# Mutations in an antibody Fv against a DUF1330 protein

The target is a DUF1330 domain-containing protein from Alphaproteobacteria.

Target sequence: MAAYLVATVTITDPAPFAEYARGIAGLAERFGGEAVVKGIVTDFVEGSGDPQERVVVTRFPDMASARGYLDSPEYGAAKAHREGAATATIRLIDAPA

Starting Fv, numbered sequentially along each chain: VH: QVQLQESGPGLVKPSETLSLTCTVSGFSVSKGYWHWVRQAPGKGLEWLGVIWDEGKTNYNTPFTSRLTISVDTSKNQFSLKLSSVTAADTAVYYCAREVILAFLHWGQGTLVTVSS VL: EIVLTQSPDFQSVTPKEKVTITCRASQSVGIFLHWYQQKPDQSPKLLIKHASTLLSGIPSRFSGSGSGTDFTLTINSLEAEDAATYYCQQGFSLPVTFGQGTKLEIK

Predicted starting complex, target first:
């Protein structure tokens, strides 16, 4: 079993968001994370959402590694830059690798 | 197979700069997390700092003013400079590679003695 | 800074006995607690990573357990070659820290 971190993000202020992105660069990999999807939504086939909505899916070896990443002091420091600069929904999924 | 090997002078005079190099084989130094750890004679392990992404560093608090860690991708090496050394800096110095927060690979260690 | 406190500091042990070494972290490190063996004049050797994962080539008499703040290294049937100093380590929160070490000697 692996853990998938699924983030859906809409950026509202690019400059502080870039600080967040810089702060987390390489951090998920330190906890064994590997990005498997990274992109801006091209088309809402059914339903609705923000036209600039971004989806990132990161696979971790296990749930403990994914939670370790999210609970790390470095993640917390970077996350502060995201406040007021983006809206985000972040989910953890326990699934087959 | 990943291997790390420390090299540098074994004797350094007080107030001078201690300079060591870790040569990496079997893995690119431009990827991964590269650490320096030291051990004074008869004492425990002391973490000095880490370098990753070809230049990002974090140094242990007591060393922030004296320590520089750098990488040379052309030689597949990373290096330690510790300035203004005293007898308290006499130790075996290890380089180590972190894999998911654990130190999987270690160099053999090199003793550096700080003495007049 | 996360302080790691090992217990005991020193233990003299008879071969074939079970040895238990503990490591307590001042703050949670999740599963990211690692155990090393160091023999005289050698570099540390990683035995167990991520609390309980035994490294390839390490004898099965070694095991680890715990999560959060309390961790245990167990040697189920001590052999003479296990005389060494043992360290726990965390890198979950920088700076990286080590326990003070536990020296095992053979009676």
């Amino acid at each position: 079993m692996a853990a998938y971190l699924v983030a859906t993000v809409t950026i509202t202020d690019p400059a502080p968001f870039a600080e967040y992105a810089r702060g987390i660069a390489g951090l998920a990999e330190r906890f064994g994370g590997e990005a498997v999807v990274k992109g801006i939504v091209t088309d809402f086939v059914e339903g609705s959402g923000d036209p600039q909505e971004r989806v990132v899916v990161t696979r971790f070896p296990d749930m403990a590694s994914a939670r370790g990443y999210l609970d790390s002091p470095e993640y917390g420091a970077a996350k502060a830059h995201r406040e007021g600069a983006a809206t985000a929904t972040i989910r953890l999924i326990d699934a087959p690798a | 197979q990943v291997q790390l090997q420390e090299s540098g002078p074994g004797l350094v005079k007080p107030s001078e700069t201690l300079s060591l190099t870790c040569t990496v084989s079997g893995f690119s130094v431009s990827k991964g997390y590269w650490h320096w750890v030291r051990q004074a004679p008869g004492k425990g392990l002391e973490w000095l700092g880490v370098i990753w992404d070809e230049g990002k560093t974090n140094y242990n608090t007591p060393f922030t003013s004296r320590l520089t860690i750098s990488v040379d991708t052309s030689k597949n090496q990373f290096s330690l400079k510790l300035s203004s050394v005293t007898a308290a800096d006499t130790a075996v110095y290890y380089c180590a590679r972190e894999v998911i927060l654990a130190f999987l690979h270690w160099g053999q260690g090199t003793l550096v003695t700080v003495s007049s | 800074e996360i302080v790691l406190t090992q217990s005991p500091d020193f233990q003299s042990v008879t071969p074939k006995e079970k040895v238990t070494i503990t490591c307590r972290a001042s703050q949670s490190v999740g599963i990211f607690l690692h155990w090393y063996q160091q023999k005289p004049d050698q570099s540390p050797k990683l035995l167990i990573k991520h609390a309980s994962t035994l490294l390839s080539g390490i004898p099965s008499r070694f095991s680890g357990s715990g999560s959060g703040t309390d961790f245990t290294l167990t040697i189920n049937s001590l052999e003479a070659e296990d005389a060494a100093t043992y360290y726990c380590q965390q890198g979950f929160s920088l700076p990286v820290t080590f326990g003070q070490g536990t020296k095992l000697e053979i009676k």

All structures and outcomes described here are computed predictions, and none has been measured in an experiment.

## The VH loops and VL CDR1

The first variant changes VH tyrosine 33 to tryptophan, VH lysine 56 to phenylalanine and VH glutamate 98 to glutamine. In the starting design, which serves as the reference, Tyr33 hydrogen-bonds to the backbone of target Gly26 and lies against target Arg30. Lys56 grazes target Ala25, and Glu98 forms a salt bridge with Arg30. The variant is predicted to be severely damaging, and the model cannot place it reliably. Losing the charge opposite Arg30 is a plausible cause, although no mutation is isolated.

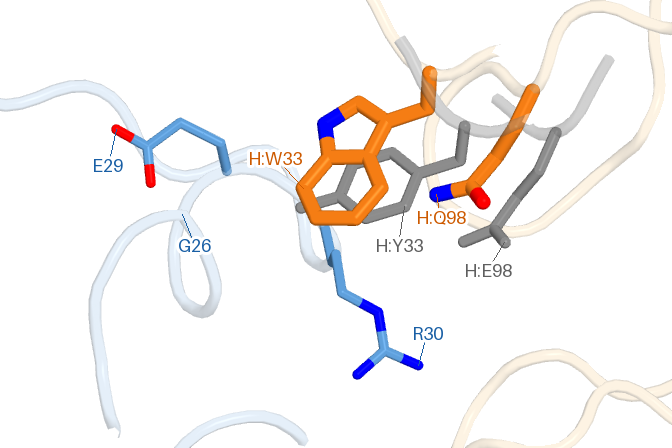
VH tyrosine 33 to tryptophan and glutamate 98 to glutamine near target Gly26, Glu29 and Arg30, with old side chains gray, new ones orange and target residues blue. Here and below, any dashes link polar atoms that lie close in one sampled model; the text follows the consensus of the predictions, so the two can differ.

VH tryptophan 52 to phenylalanine shrinks a CDR2 ring that has no stable target contact. The mutation is predicted to be tolerated, and the reference is unchanged. Phe52 also makes no lasting contact, which may explain the result, although VL Phe32 now touches target Gly68.

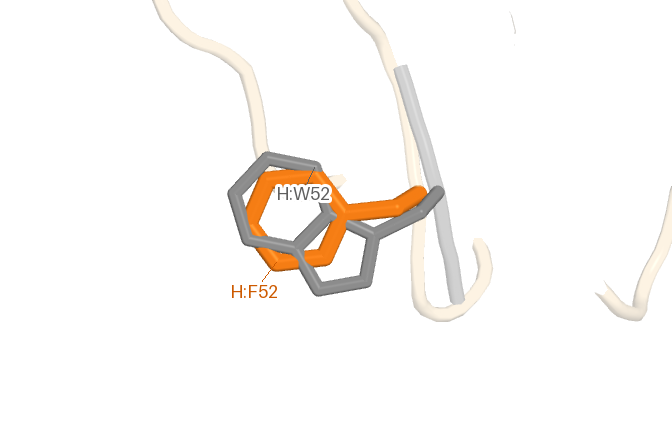
VH tryptophan 52 to phenylalanine, with no target residue close enough to show.

The next variant combines VH leucine 101 to phenylalanine, VL phenylalanine 32 to methionine and VL serine 93 to threonine. Leu101 rests on target Arg30 and Phe31, Phe32 on target Phe31 and Ser65, and Ser93 on target Pro73. This variant is far less likely to bind, by the model, and yields no dependable complex. Reshaping both side chains beside target Phe31 may spoil a close hydrophobic fit.

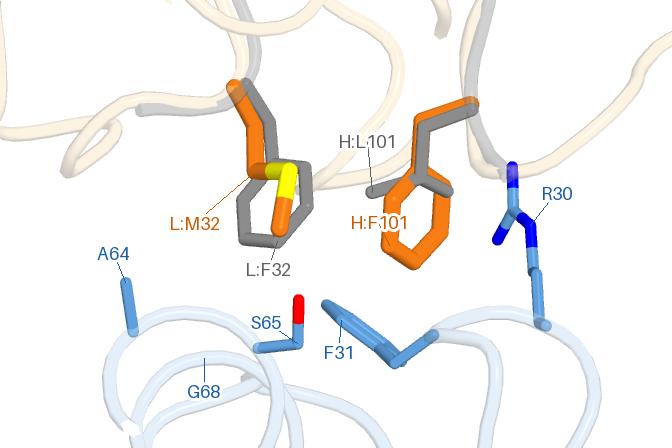
VH leucine 101 to phenylalanine and VL phenylalanine 32 to methionine, overlaid on the reference pose near target Arg30, Phe31 and Ser65.

VH glutamate 98 to lysine is paired with VL phenylalanine 32 to tyrosine and VL glycine 91 to glutamate. Glu98 and the Gly91 backbone both hold target Arg30, while Phe32 meets target Phe31 and Ser65. The combination greatly underperforms in silico, and its binding geometry is unresolved. Lysine would put a positive charge beside the arginine, but the VL mutations could matter as much.

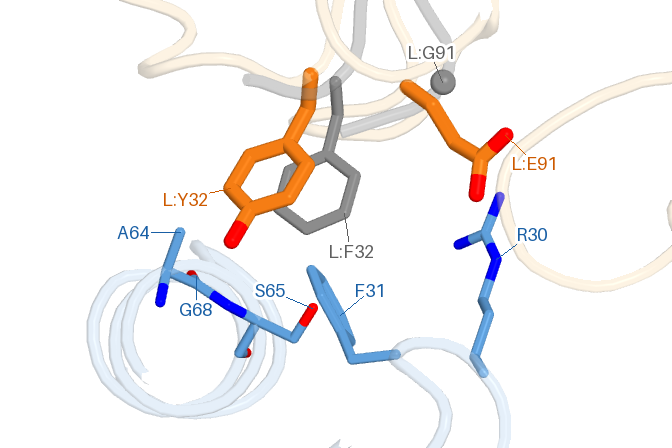
VL phenylalanine 32 to tyrosine and glycine 91 to glutamate, overlaid on the reference pose near target Arg30, Phe31 and Ser65.

VH asparagine 58 to glutamate adds a negative charge at a CDR2 position with no persistent target contact. Predicted binding is about the same, and the mutation is not retained. Glu58 finds no partner either, so its charge probably has little influence on the interface.

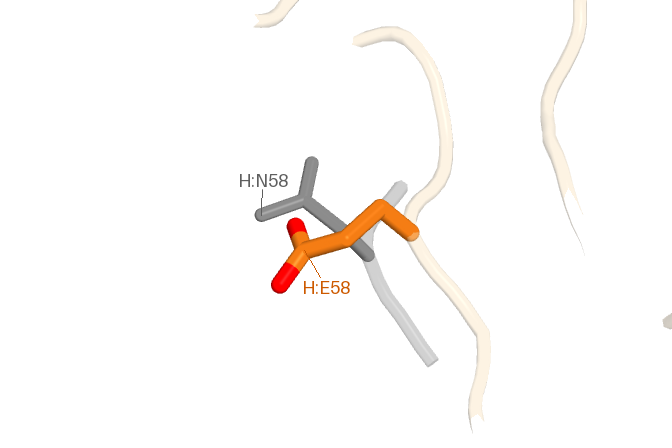
VH asparagine 58 to glutamate, with no target residue near enough to draw.

Another variant changes VH tyrosine 33 to threonine, VH glutamate 98 to tyrosine and VL phenylalanine 32 to tyrosine. Both original VH residues touch target Arg30, Tyr33 also bonds to target Gly26, and Phe32 lies against target Phe31 and Ser65. The set is predicted to diminish binding sharply, and no trustworthy pose emerges. Removing the salt bridge may contribute, but its effect cannot be separated from the others.

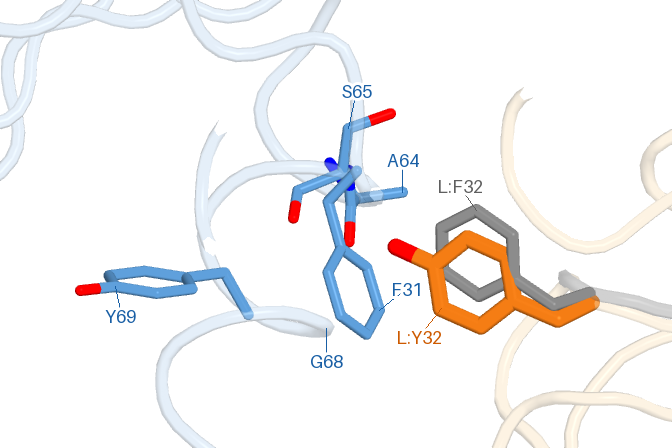
VL phenylalanine 32 to tyrosine, with the variant overlaid on the reference pose near target Phe31, Ser65 and Tyr69.

VL phenylalanine 32 to tyrosine is then made alone, adding a hydroxyl to the ring that touches target Phe31 and Ser65. It is predicted to be highly damaging. There is no reliable structure to inspect, but the hydroxyl may lack room or a hydrogen-bond partner against the target helix. This mutation could be enough to account for both earlier variants that contain it.

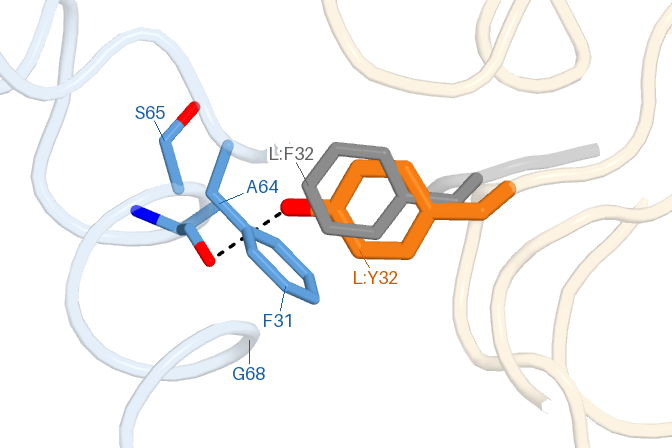
VL phenylalanine 32 to tyrosine beside target Phe31, Ala64, Ser65 and Gly68.

## VL CDR3 and the surroundings of target Arg30

VL phenylalanine 92 to valine replaces a ring that spans target Phe31, Gly68, Asp71 and Ser72. By the model, the variant is less likely to bind, and its placement is uncertain. Valine is still hydrophobic but is probably too short to cover the same surface.

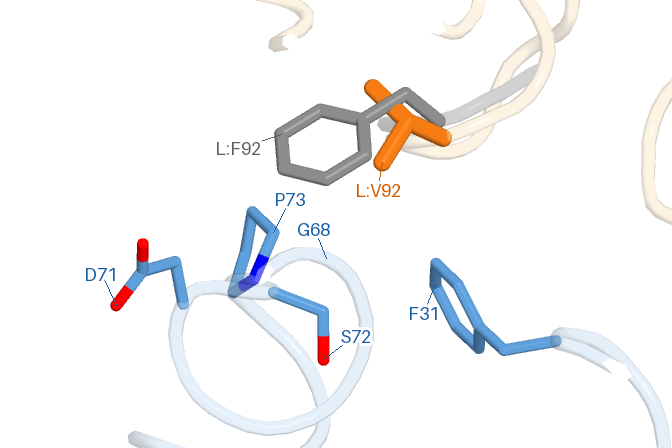
VL phenylalanine 92 to valine near target Phe31, Gly68, Asp71, Ser72 and Pro73.

VL glycine 91 to glutamate, now on its own, adds a side chain where the backbone hydrogen-bonds to target Arg30. The variant underperforms in silico by a wide margin and adopts no dependable pose. Although glutamate complements arginine in charge, this position probably needs the small size or backbone freedom of glycine.

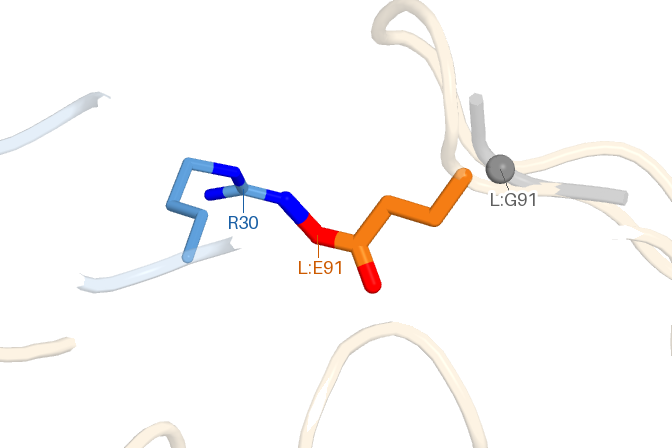
VL glycine 91 to glutamate beside target Arg30.

VH aspartate 53 to alanine removes a charge from CDR2 at a residue with no consistent target contact. The mutation is predicted to boost binding, and this variant becomes the reference. Ala53 does not engage the target either, but VH Tyr33 gains a hydrogen bond to the backbone of target Arg30. The benefit therefore seems indirect, perhaps through a shift in the neighboring loop.

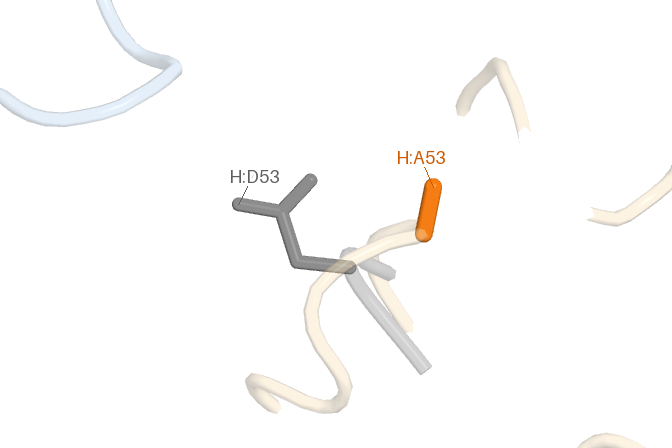
VH aspartate 53 to alanine, with no target residue within drawing range.

On this background, VH glutamate 98 to valine accompanies VL glycine 91 to tyrosine and VL serine 93 to tyrosine. Glu98 and Gly91 engage target Arg30, and Ser93 touches target Pro73. The model finds the variant much less likely to bind and cannot settle on a complex. Loss of the salt bridge and crowding by the new rings are both plausible causes.

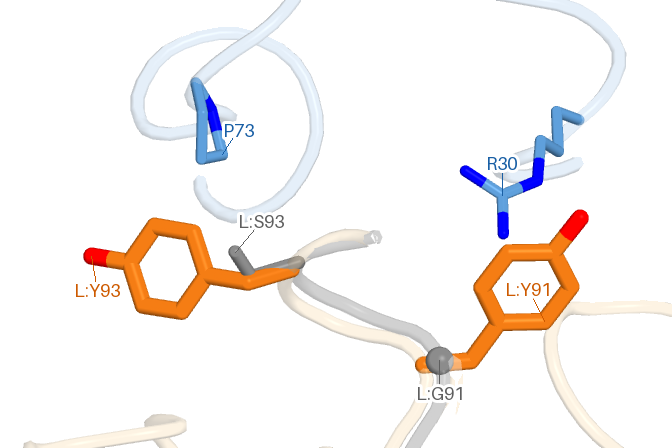
VL serine 93 to tyrosine and glycine 91 to tyrosine, overlaid on the reference pose near target Arg30 and Pro73.

VH tyrosine 33 to phenylalanine takes the hydroxyl off a CDR1 residue that lies against target Arg30 and hydrogen-bonds to the backbones of target Gly26 and Arg30. The variant outperforms the reference in silico and replaces it. Phe33 rests on target Glu29 and Arg30, and VH Trp52 takes over the bond to Gly26. VL Phe92 gains contact with target Pro73, as does VL Leu94 with Arg30, while VH Glu98 loses its packing against Arg30 but keeps the salt bridge. The hydroxyl may have held the Fv in a less favorable position.

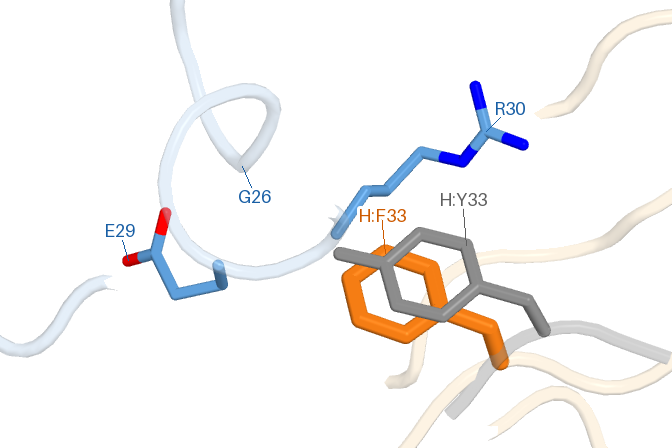
VH tyrosine 33 to phenylalanine near target Gly26, Glu29 and Arg30.

VL leucine 94 to methionine alters a residue that leans on target Arg30 and makes a backbone hydrogen bond to target Glu74. It is predicted to be tolerated, with no clear gain, so leucine stays. Met94 keeps the backbone bond and lies against Glu74 instead of Arg30, while VH Trp52 loses its bond to target Gly26. These changes may roughly cancel.

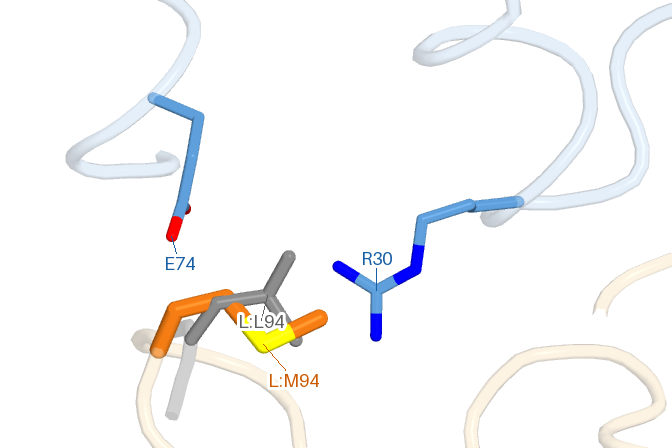
VL leucine 94 to methionine near target Arg30 and Glu74.

## The CDR2 loops and the surface around target Glu74

VH tryptophan 52 to phenylalanine returns in a reference where Trp52 bonds to the backbone of target Gly26 and touches target Arg30. The mutation is predicted to be advantageous and is carried forward. Phe52 sits against Gly26 and Arg30, and VH Lys56 gains a hydrogen bond to the backbone of target Gly23. The smaller ring may let CDR2 approach more closely. The same mutation is neutral in the starting design, which suggests that it helps only once position 52 reaches the target.

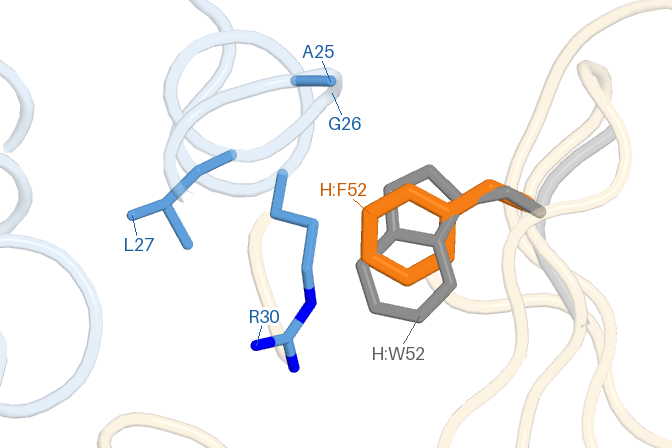
VH tryptophan 52 to phenylalanine near target Ala25, Gly26, Leu27 and Arg30.

A variant confined to VL changes phenylalanine 32 to leucine, glycine 91 to proline and leucine 94 to asparagine. Phe32 now touches target Phe31 and Gly68, Gly91 bonds to target Arg30, and Leu94 contacts target Arg30 and Glu74. Together the mutations are predicted to diminish binding greatly, leaving no credible pose. Proline may distort the backbone that holds Arg30, and the other replacements reduce nonpolar surface, but their shares are unknown.

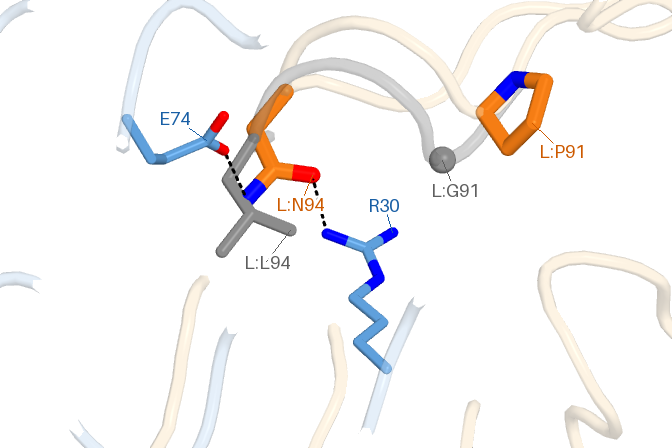
VL leucine 94 to asparagine and glycine 91 to proline near target Arg30 and Glu74.

VL leucine 55 to glutamine puts a polar side chain at a CDR2 position with no regular target contact. The variant performs about equally in silico, and the reference stands. Gln55 likewise stays clear of the target, consistent with a site outside the interface.

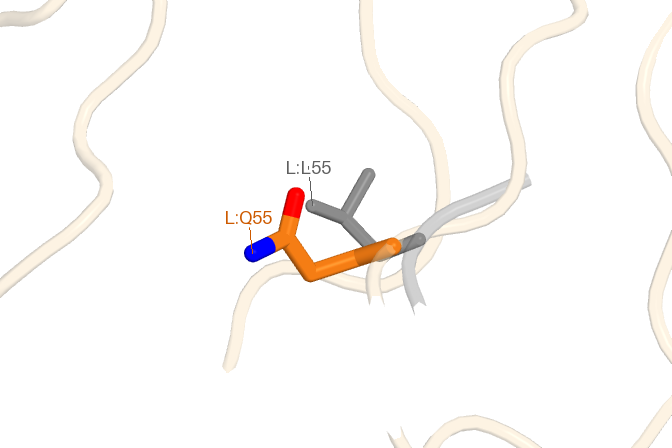
VL leucine 55 to glutamine, with no target residue close enough to appear.

VH asparagine 58 to glutamate is next combined with VL glycine 30 to serine and VL proline 95 to leucine. None of the original residues maintains contact with the target. The variant is more likely to bind, by the model, and becomes the reference. Glu58 and Ser30 make no stable contacts, and Leu95 only brushes target Glu74. VL Ser93, however, gains a hydrogen bond to Glu74, while VH Phe52 loses contact with target Arg30. Replacing the proline may let VL CDR3 adjust, but no single mutation can be credited.

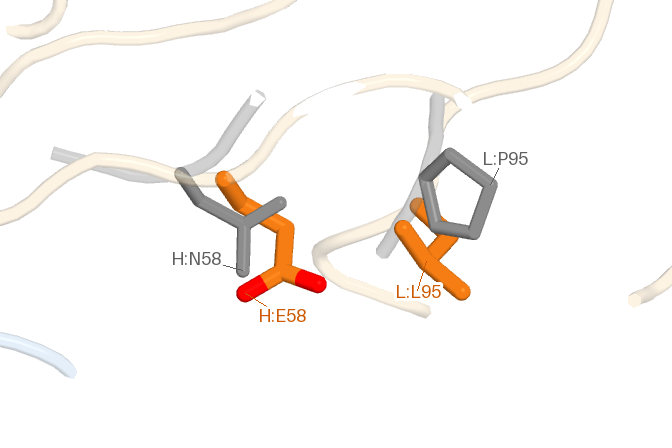
VL proline 95 to leucine and VH asparagine 58 to glutamate, with no target residue near enough to show.

VL serine 93 to tyrosine changes the residue that now hydrogen-bonds to target Glu74. The mutation is predicted to be strongly damaging and is not kept. Tyr93 lies on target Pro73 without the Glu74 bond, and VL Phe92 loses its own contact with Pro73. The large ring appears to give up a polar interaction while displacing its neighbor.

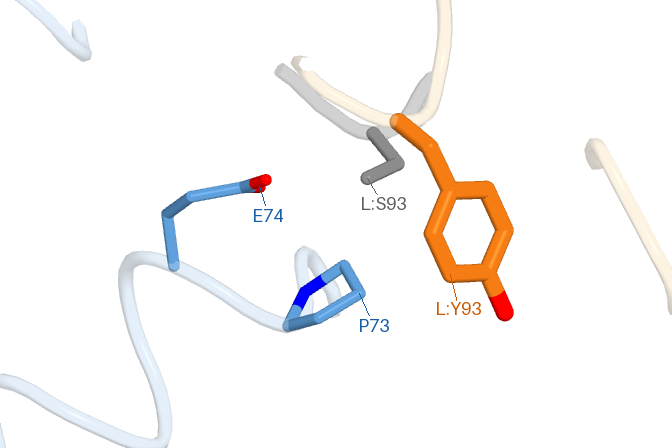
VL serine 93 to tyrosine beside target Pro73 and Glu74.

## The complete interface

The best design carries VH tyrosine 33 to phenylalanine, tryptophan 52 to phenylalanine, aspartate 53 to alanine and asparagine 58 to glutamate, together with VL glycine 30 to serine and proline 95 to leucine. It far outperforms the starting design in silico, and its interface is modelled with confidence.

Final Fv: VH: QVQLQESGPGLVKPSETLSLTCTVSGFSVSKGFWHWVRQAPGKGLEWLGVIFAEGKTEYNTPFTSRLTISVDTSKNQFSLKLSSVTAADTAVYYCAREVILAFLHWGQGTLVTVSS VL: EIVLTQSPDFQSVTPKEKVTITCRASQSVSIFLHWYQQKPDQSPKLLIKHASTLLSGIPSRFSGSGSGTDFTLTINSLEAEDAATYYCQQGFSLLVTFGQGTKLEIK

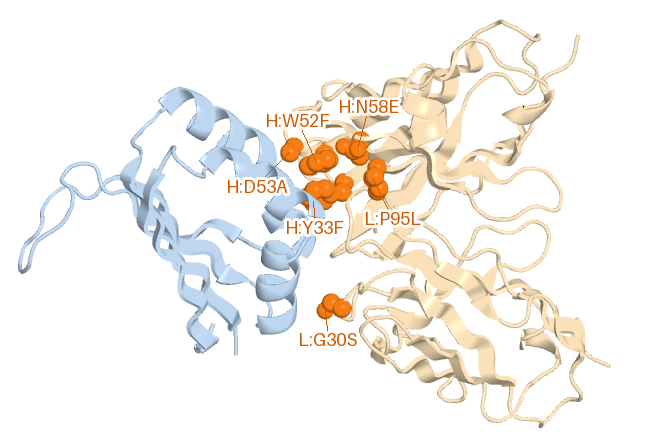
The whole final complex, with the target pale blue, the Fv pale orange and side chains that differ from the start as orange spheres.

The predictions favor a binder organized around target Arg30 and Phe31. Arg30 is met by a negative charge at VH 98, the backbone of a glycine at VL 91, and nonpolar side chains at VH 33, VH 101 and VL 94. Phe31 is surrounded by VH Ile100 and Leu101 and by VL Phe32 and Phe92. At the edges, VH Lys56 bonds to the backbones of target Arg22, Gly23 and Ala25, while the small, polar VL Ser93 and the backbone of VL Leu94 bond to target Glu74.

Plain phenylalanine rings suit this surface in the model. They are preferred to tyrosine at VH 33 and VL 32, to valine at VL 92, and to tryptophan at VH 52 once that position touches the target. The predictions argue against glutamate at VL 91 and a bulky ring at VL 93. They also disfavor every variant lacking VH Glu98, although that residue is never changed alone. There is more freedom at VH 53, VH 58 and VL 55, which make no stable contact with the target.